The target is the C-terminal portion of peptidase M15A.

Target sequence: MTPHFSLAELTTTDHREFDNTPPPEVLPNLMRMALLMEQVRSLLGQPIFVTSGYRSKQVNDAVGSKDTSQHRLGCAVDFKCARLTPDQIVKRIKASDFAFDQLIREFDSWTHISVPSSQGVAPRRQTLIIDRAGARPFV

Starting nanobody, numbered sequentially rather than by an antibody scheme: QVQLQESGGGLVQAGGSLRLSCAASGSNLSGSGMGWYRQAPGKQREFVAISLPGWIKEAGSVKGRFTISRDNAKNTVYLQMNSLEPEDTAVYYCNVINVVNDYWGQGTQVTVSA

Computed backbone of the complex, before any changes:
């Protein structure tokens, strides 16, 4: 896809029993995510560990996510960095001018970042915390 | 908006060469990827090559035979196709992509005869 993000990385899953091959219409979305993730990697100055990207219907159901998840369309990536907490990651990306749709600190464990699933839709740059207490703005 | 003008397709004998061009016009494209996909009859569209600032990637099936290049001053991407084989026969689509937008050309036919 891009220098640091392969198709294999962006389709990674712990649910190898299911086919997670993206359909052709998803590939442009994964390229947009890879381009955003290159910006993120450059900003953070360290390697990024992708834990989830595109999810097929079966993979998405297996992780307990809604059918409306942006991962279903290849428009979202969950990731970690070895030397930064999700809180630190969100703070740094929030301070940038990057064109993300959502940026979420999830369960103090990983960071979720997305792009809009539709052409021409302005990215929201919405920052959230999601944990056992539910969803709330990241301040 | 971005408009794409593809050229350079046609009929060529196996072993021959073609050079595809795609000129993009519209908004600032300096950070965009520019590249090529192809679709043979009855097959899904497949990646051929992409040019990013300071980096290129060619599909394994065309590596060593096809070379992508870019003229940023003209917002134009080129695909030099050498050692063409009948299985390279397809419609070739120009693609311009960035974080927020994805643009496609109308396609140009490449036909490689035995």
């Amino acid at each position: 896809m891009t220098p640091h993000f392969s198709l294999a990385e962006l389709t990674t899953t712990d649910h190898r029993e299911f086919d997670n091959t993206p359909p052709p219409e998803v590939l442009p979305n994964l390229m947009r995510m890879a381009l955003l993730m290159e910006q993120v990697r450059s900003l953070l100055g360290q390697p990024i560990f992708v834990t989830s990207g595109y999810r097929s219907k079966q993979v998405n159901d297996a992780v307990g996510s809604k059918d409306t998840s942006q991962h279903r369309l290849g428009c979202a990536v969950d990731f970690k960095c070895a030397r930064l907490t999700p809180d630190q990651i969100v703070k740094r990306i929030k301070a940038s001018d990057f064109a993300f749709d959502q940026l979420i600190r999830e369960f103090d464990s990983w960071t979720h970042i997305s792009v809009p699933s539709s052409q021409g839709v302005a990215p929201r740059r919405q920052t959230l915390i999601i944990d056992r207490a539910g969803a709330r703005p990241f301040v | 908006q971005v408009q794409l003008q593809e050229s350079g397709g046609g009929l060529v004998q196996a072993g021959g060469s073609l050079r595809l061009s795609c000129a993009a016009s519209g908004s600032n494209l300096s950070g965009s990827g520019m590249g090529w996909y192809r679709q043979a009859p009855g097959k899904q569209r497949e990646f051929v090559a992409i040019s990013l600032p300071g980096w290129i990637k060619e599909a394994g099936s065309v590596k060593g035979r096809f070379t992508i290049s870019r003229d940023n001053a003209k917002n134009t991407v080129y695909l030099q196709m050498n050692s063409l084989e009948p299985e390279d026969t397809a419609v070739y689509y120009c693609n311009v992509i960035n974080v927020v937008n994805d643009y496609w050309g109308q396609g140009t036919q490449v036909t490689v005869s035995a």

All structures and binding outcomes described here are computational predictions, not measurements.

## Step 1: Positions 55, 97, 98 and 101

The binder is modified through Trp55→Tyr, Ile97→Trp, Asn98→Met and Asn101→His, and its predicted affinity falls sharply. In the starting design, Trp55 of CDR2 covers the target's Met1, Thr2 and Pro3, while Ile97 of CDR3 rests on its helical Pro28, Met31 and Arg32. Both asparagines are peripheral. The variant cannot be placed reliably, so crowding by a bulky indole at 97 is only a possible explanation. The starting design remains the current lead.

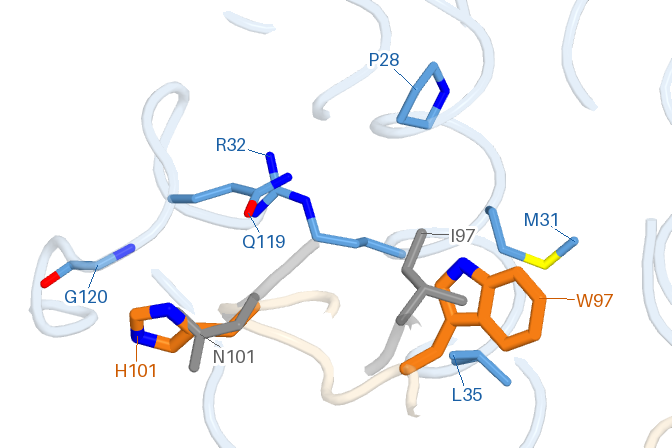
Ile97→Trp and Asn101→His near target Pro28, Met31, Arg32 and Gln119, with old side chains in gray, new ones in orange and target residues in blue. These views use one predicted model apiece and draw its polar contacts as dashes; some don't hold up in repeat predictions, and the text doesn't count them.

## Step 2: Positions 52 and 101

In silico, the affinity of the Leu52→Tyr, Asn101→Asp variant declines steeply relative to the current lead. Leu52 lies against target Thr2 and Leu35, whereas Asn101 only grazes Arg32, Gln119 and Gly120. Tyrosine's hydroxyl or the new negative charge might be poorly accommodated, but no dependable complex emerges to distinguish them.

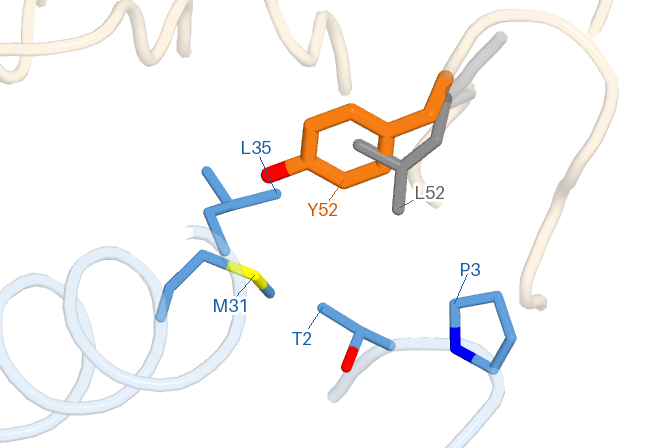
Leu52→Tyr, superimposed on the earlier design's pose, near target Thr2, Pro3, Met31 and Leu35.

## Step 3: Positions 98, 99 and 102

Our model estimates that Asn98→Trp, Val99→Ile and Asp102→Ser together diminish binding. Ile99 retains valine's contacts with target Leu35 and Leu36 and its main-chain hydrogen bond to Arg32. Ser102 likewise keeps a main-chain bond to target Gln119, and Trp98 stays marginal despite its size. Framework Trp104 even gains contact with target Pro28, so the contacts do not explain the decline.

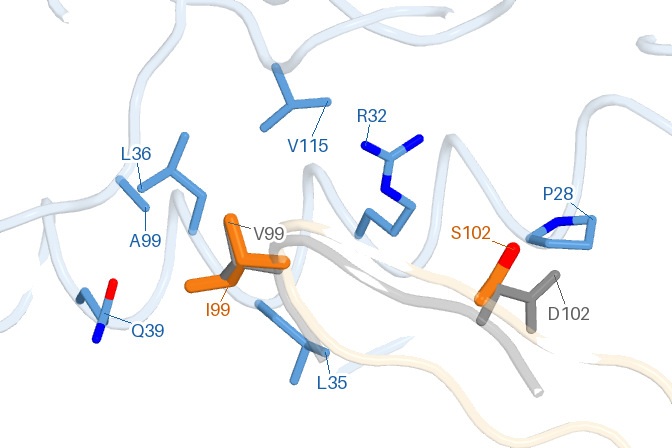
Val99→Ile and Asp102→Ser near target Pro28, Arg32, Leu35 and Leu36.

## Step 4: Positions 99, 100 and 102

Following Val99→Ala, Val100→Trp and Asp102→Leu, predicted binding is greatly reduced. Alanine offers less surface to the target leucines that Val99 covers, and tryptophan is far larger than the valine that meets target Pro123. Either could disturb CDR3, as could the loss of charge at 102, but the variant's placement is too uncertain to tell.

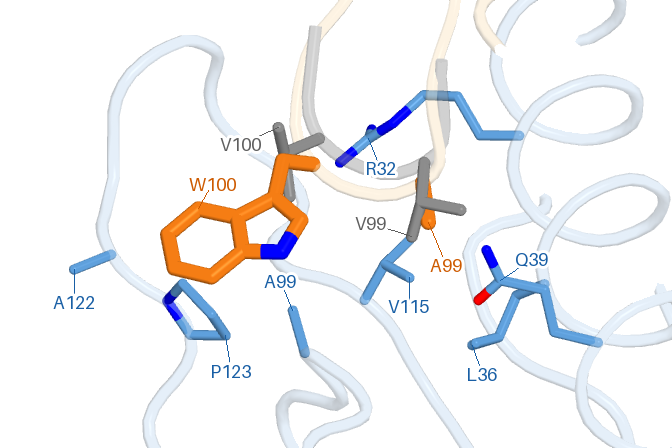
Val99→Ala and Val100→Trp near target Arg32, Leu36, Ala99 and Pro123.

## Step 5: Positions 97 and 102

Adding Ile97→Glu and Asp102→Gly to the binder should make binding much weaker. Glu97 still meets target Pro28, Met31 and Arg32, and Gly102 preserves the backbone bond to Gln119. Framework Tyr37 and Trp104 gain contacts with target Leu27 and Pro28, respectively. The cost may come from burying a carboxylate on a largely nonpolar patch, with no salt bridge to Arg32 in return, or from glycine loosening the loop.

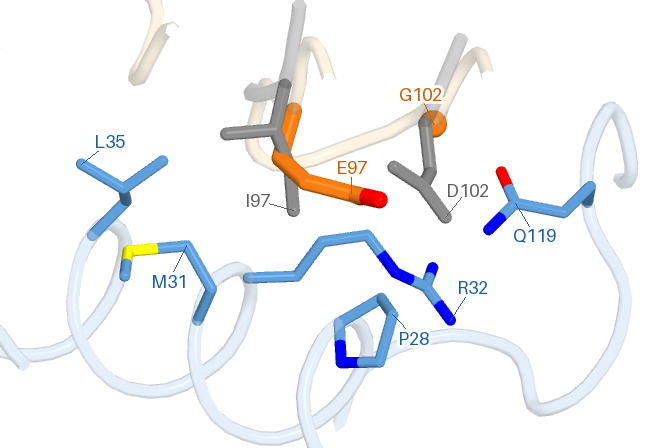
Ile97→Glu and Asp102→Gly near target Pro28, Met31, Arg32 and Gln119.

## Step 6: Positions 99 and 100

With Val99→Leu and Val100→Thr, the binder's predicted affinity falls sharply. The valines sit against the target's Leu35 and Leu36 and its Pro123, respectively, and the variant has no trustworthy binding geometry. Leucine gives up the β-branching that may hold CDR3 in shape, while threonine brings a hydroxyl to a nonpolar contact. Their effects cannot be separated.

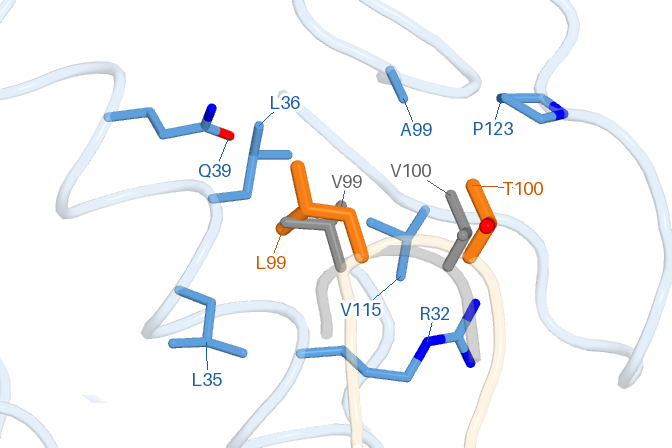
Val99→Leu and Val100→Thr near target Leu35, Leu36 and Pro123.

## Step 7: Positions 100 and 102

In silico, the Val100→Leu, Asp102→Trp variant improves in affinity over the current lead. Leu100 keeps target Pro123 and extends to target Ala99. Where aspartate supplies only a backbone bond to Gln119, Trp102 retains that bond and spreads across the target's Pro28, Arg32, Ser118 and Gln119. Its broad ring thus spans helix and loop. Both edits plausibly help by burying more surface, and both are carried forward.

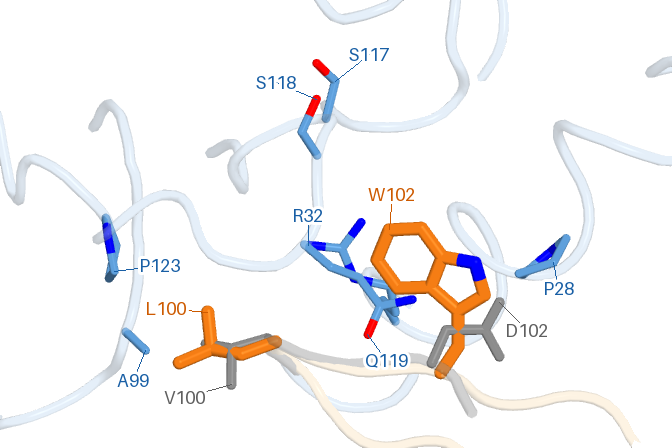
Asp102→Trp and Val100→Leu near target Pro28, Arg32, Ala99, Gln119 and Pro123.

## Step 8: Positions 55 and 102

Our model estimates that Trp55→His with Trp102→Ser diminishes binding. His55 reaches only target Pro3, giving up Met1 and Thr2. Ser102 keeps the backbone bond to target Gln119 but none of the indole's side-chain contacts. Lost coverage at both sites probably accounts for the result, and the current lead keeps its tryptophans.

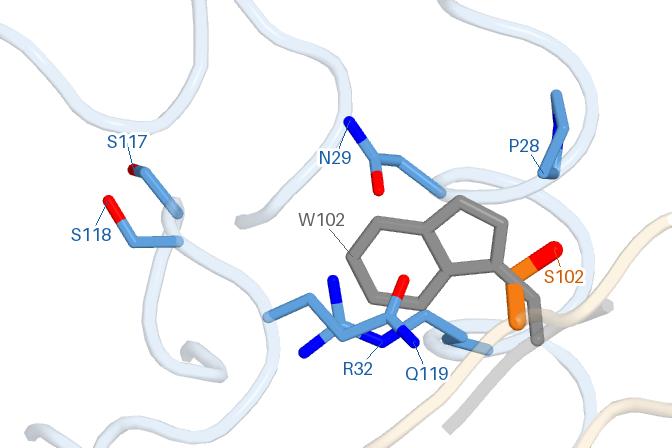
Trp102→Ser near target Pro28, Arg32, Ser118 and Gln119.

## Step 9: Positions 31, 97, 98 and 99

Following Gly31→Tyr, Ile97→Val, Asn98→Thr and Val99→Ile, predicted binding is enhanced. In CDR1, where glycine makes no lasting contact, Tyr31 lies against target Leu35 and Gln39 and hydrogen-bonds to the Leu35 backbone. Val97 holds target Met31 and Arg32 but releases Pro28, Thr98 remains peripheral, and Ile99 reproduces valine's interactions. The tyrosine is the most evident source of the gain, although it is not tested alone. All four edits enter the current lead.

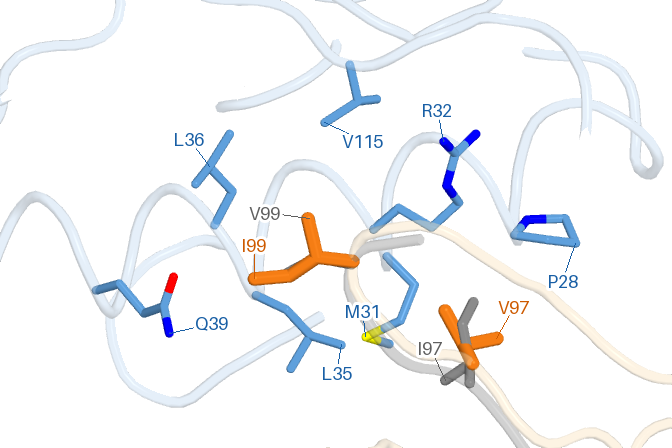
Val99→Ile and Ile97→Val near target Met31, Arg32, Leu35 and Leu36.

## Step 10: Positions 55, 98, 101 and 103

Adding Trp55→Phe, Thr98→Asp, Asn101→His and Tyr103→Leu should make binding weaker. Phe55 retains target Thr2 and Pro3 but loses Met1, while the edited CDR3 positions have little or no contact before or after. The unedited Tyr31 also loses its hydrogen bond and its hold on target Leu35 and Gln39, suggesting that these edits shift the binder or its loops. None is retained.

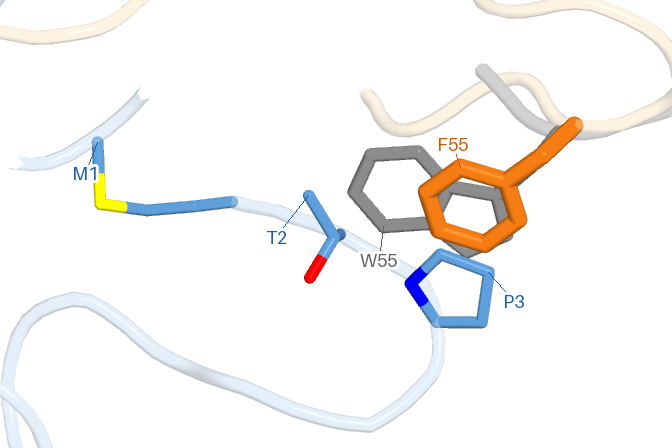
Trp55→Phe near target Met1, Thr2 and Pro3.

## Step 11: Positions 97, 101 and 103

When the binder is modified through Val97→Thr, Asn101→Leu and Tyr103→Leu, its predicted affinity drops steeply. Thr97 meets target Met31 and Arg32 just as valine does, and both leucines only skim the target, so the contacts reveal little. Threonine matches valine's shape but replaces a methyl with a hydroxyl. Together with step 5, this suggests that polarity at 97 is costly, though neither step isolates it.

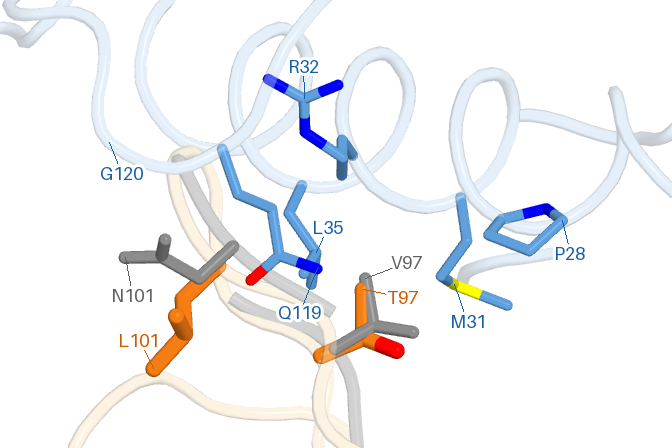
Val97→Thr and Asn101→Leu near target Met31, Arg32 and Gln119.

## Step 12: Positions 55, 101 and 102

In silico, the affinity of the Trp55→Tyr, Asn101→Tyr, Trp102→Ala variant falls far below that of the current lead. Tyr55 makes no sustained contact with the target's N-terminus. Ala102 keeps target Pro28 and the backbone bond to Gln119 but no longer covers Arg32, Ser118 or Gln119, and the binder's Tyr31 loses its hydrogen bond. A new contact between Tyr101 and target Gly120 appears to be scant compensation.

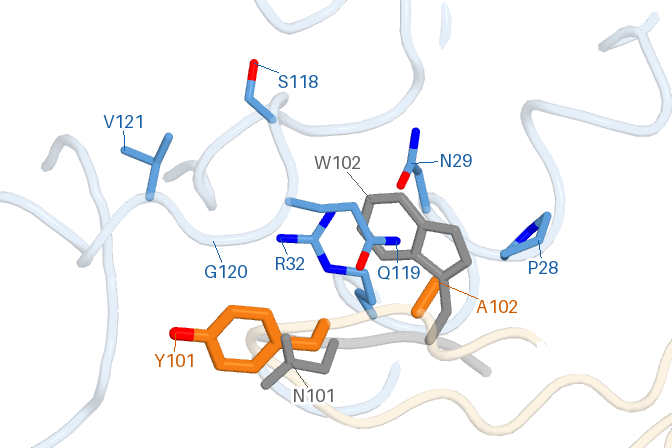
Trp102→Ala and Asn101→Tyr near target Pro28, Arg32, Gln119 and Gly120.

## Step 13: Positions 52 and 55

Our model estimates that Leu52→Phe with Trp55→His diminishes binding. Phe52 keeps target Thr2 and gains Pro3 but leaves Leu35, while His55 again touches only Pro3. CDR2 thereby loses both the target's first residue and a link to its helical face, which may explain the decline. The current lead is unchanged.

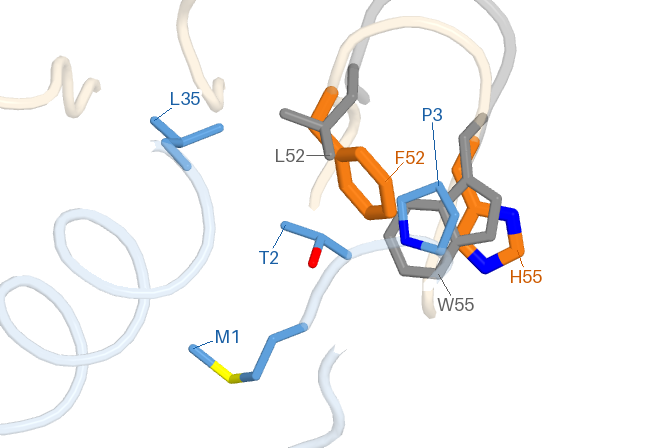
Leu52→Phe and Trp55→His near target Met1, Thr2, Pro3 and Leu35.

## Step 14: Positions 55 and 99

Following Trp55→Tyr and Ile99→Lys, predicted binding is greatly reduced, and the model finds no reliable arrangement of the complex. Lysine puts a positive charge where isoleucine meets target Leu35 and Leu36, close to the like-charged Arg32. That is a plausible penalty, but tyrosine also replaces the indole covering the target's N-terminus, as in step 12, and may share the cost.

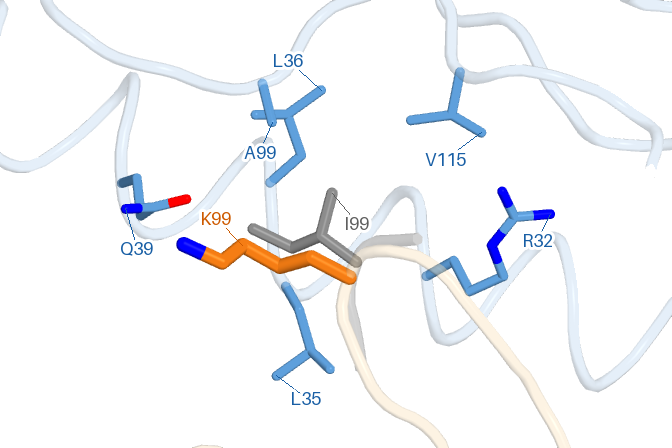
Ile99→Lys near target Arg32, Leu35 and Leu36.

## Step 15: Positions 31, 52, 99 and 100

Adding Tyr31→Arg, Leu52→Ile, Ile99→Val and Leu100→Gly should make binding weaker. Arg31 merely brushes target Leu35 and Gln39, without tyrosine's hydrogen bond, and Ile52 trades Leu35 for Pro3. Val99 preserves isoleucine's interactions and adds target Ala99. Gly100 gains a backbone bond to target Arg32 but surrenders leucine's contacts with Ala99, Pro116 and Pro123. The lost nonpolar contact seems to outweigh these additions.

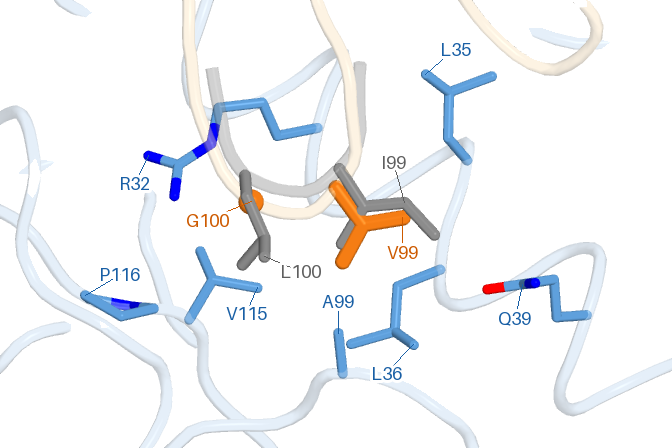
Ile99→Val and Leu100→Gly near target Arg32, Leu36, Ala99 and Pro116.

## Step 16: Positions 52 and 53

The binder is modified through Leu52→Phe and Pro53→Arg, and its predicted affinity rises. Phe52 now adds target Pro3 while keeping both Thr2 and Leu35, unlike in step 13. Neither proline nor arginine at 53 contacts the target consistently. Removing proline may free CDR2 to seat the ring, although keeping Trp55 could equally explain the difference from that step. Both edits are carried forward.

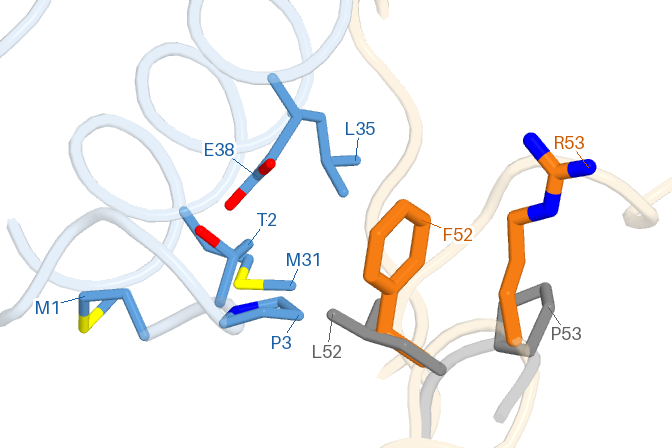
Leu52→Phe and Pro53→Arg near target Thr2, Pro3, Leu35 and Glu38.

## Step 17: Positions 55, 99 and 102

In silico, the Trp55→Asn, Ile99→Met, Trp102→Tyr variant loses much of its affinity relative to the current lead. The edits shrink the rings facing the target's N-terminus and its Arg32 and Gln119, in the first case to a small amide, and set a flexible, unbranched chain against its leucines. Without a credible model of the complex, the loss cannot be apportioned.

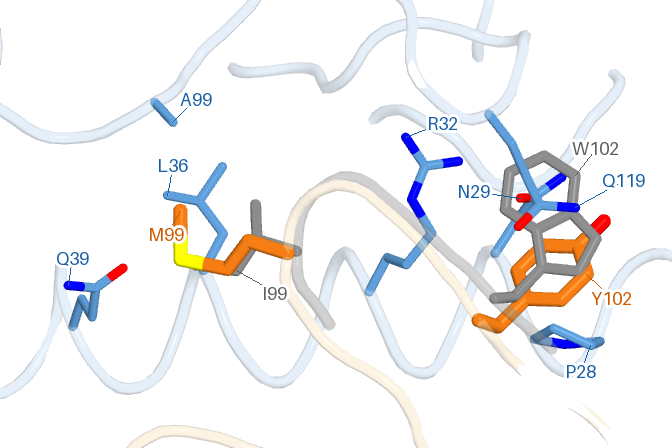
Trp102→Tyr and Ile99→Met near target Pro28, Arg32, Leu36 and Gln119.

## Step 18: Positions 33, 55 and 57

Our model estimates that Gly33→Ala, Trp55→His and Lys57→Asp together boost binding. Ala33 brings a methyl group against target Met31, which glycine hardly reaches. His55 gives up Met1 but keeps Thr2 and Pro3 and hydrogen-bonds to the Thr2 backbone. Asp57, replacing a lysine with no stable contact, bonds to the backbone of target Met1. Histidine forms no such bond in steps 8 and 13, so its fit probably depends on its neighbors. All three edits are kept.

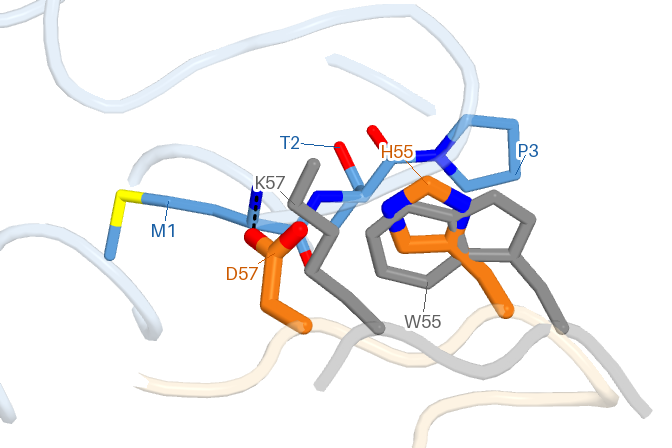
Trp55→His and Lys57→Asp near target Met1, Thr2 and Pro3.

## The final design

The design from step 18 is the best overall. It combines the edits of steps 7, 9, 16 and 18, has a confidently modelled interface, and is predicted to bind far better than the starting nanobody.

Final sequence: QVQLQESGGGLVQAGGSLRLSCAASGSNLSYSAMGWYRQAPGKQREFVAISFRGHIDEAGSVKGRFTISRDNAKNTVYLQMNSLEPEDTAVYYCNVVTILNWYWGQGTQVTVSA

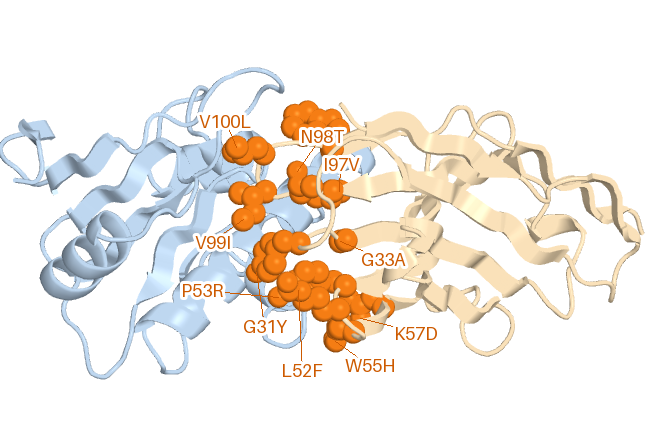
The final complex, with the target in pale blue, the binder in pale orange and side chains that differ from the start as orange spheres.

## What the target asks of a binder

The predictions favor nonpolar coverage of the target's helical face around Met31, Arg32, Leu35 and Leu36. On the binder, this means valine or isoleucine at 97 and 99, with the backbone of 99 bonded to target Arg32, supported by Ala33 and Ile50 against target Met31. Framework Tyr37, Gln44 and Trp104 extend the contact to target Leu27, Pro24 and Pro28, respectively.

Around this core, the favored side chains reach neighboring surfaces: tyrosine at 31 for target Leu35 and Gln39, leucine at 100 for target Ala99 and Pro123, and tryptophan at 102 for target Arg32, Ser118 and Gln119. At the target's N-terminus, the predictions favor Phe52, introduced alongside Arg53, and either the broad surface of Trp55 or, in the best design, backbone recognition by His55 and Asp57.

The predictions disfavor polar or bulky residues at 97, residues that are charged or lack β-branching at 99, stripping the side chains from 100 or 102, and shrinking 55 without replacing its interactions. Positions 98, 101 and 103 offer little direct contact, yet cannot be assumed free to vary. Because every step combines edits, these preferences remain inferences about residues acting together.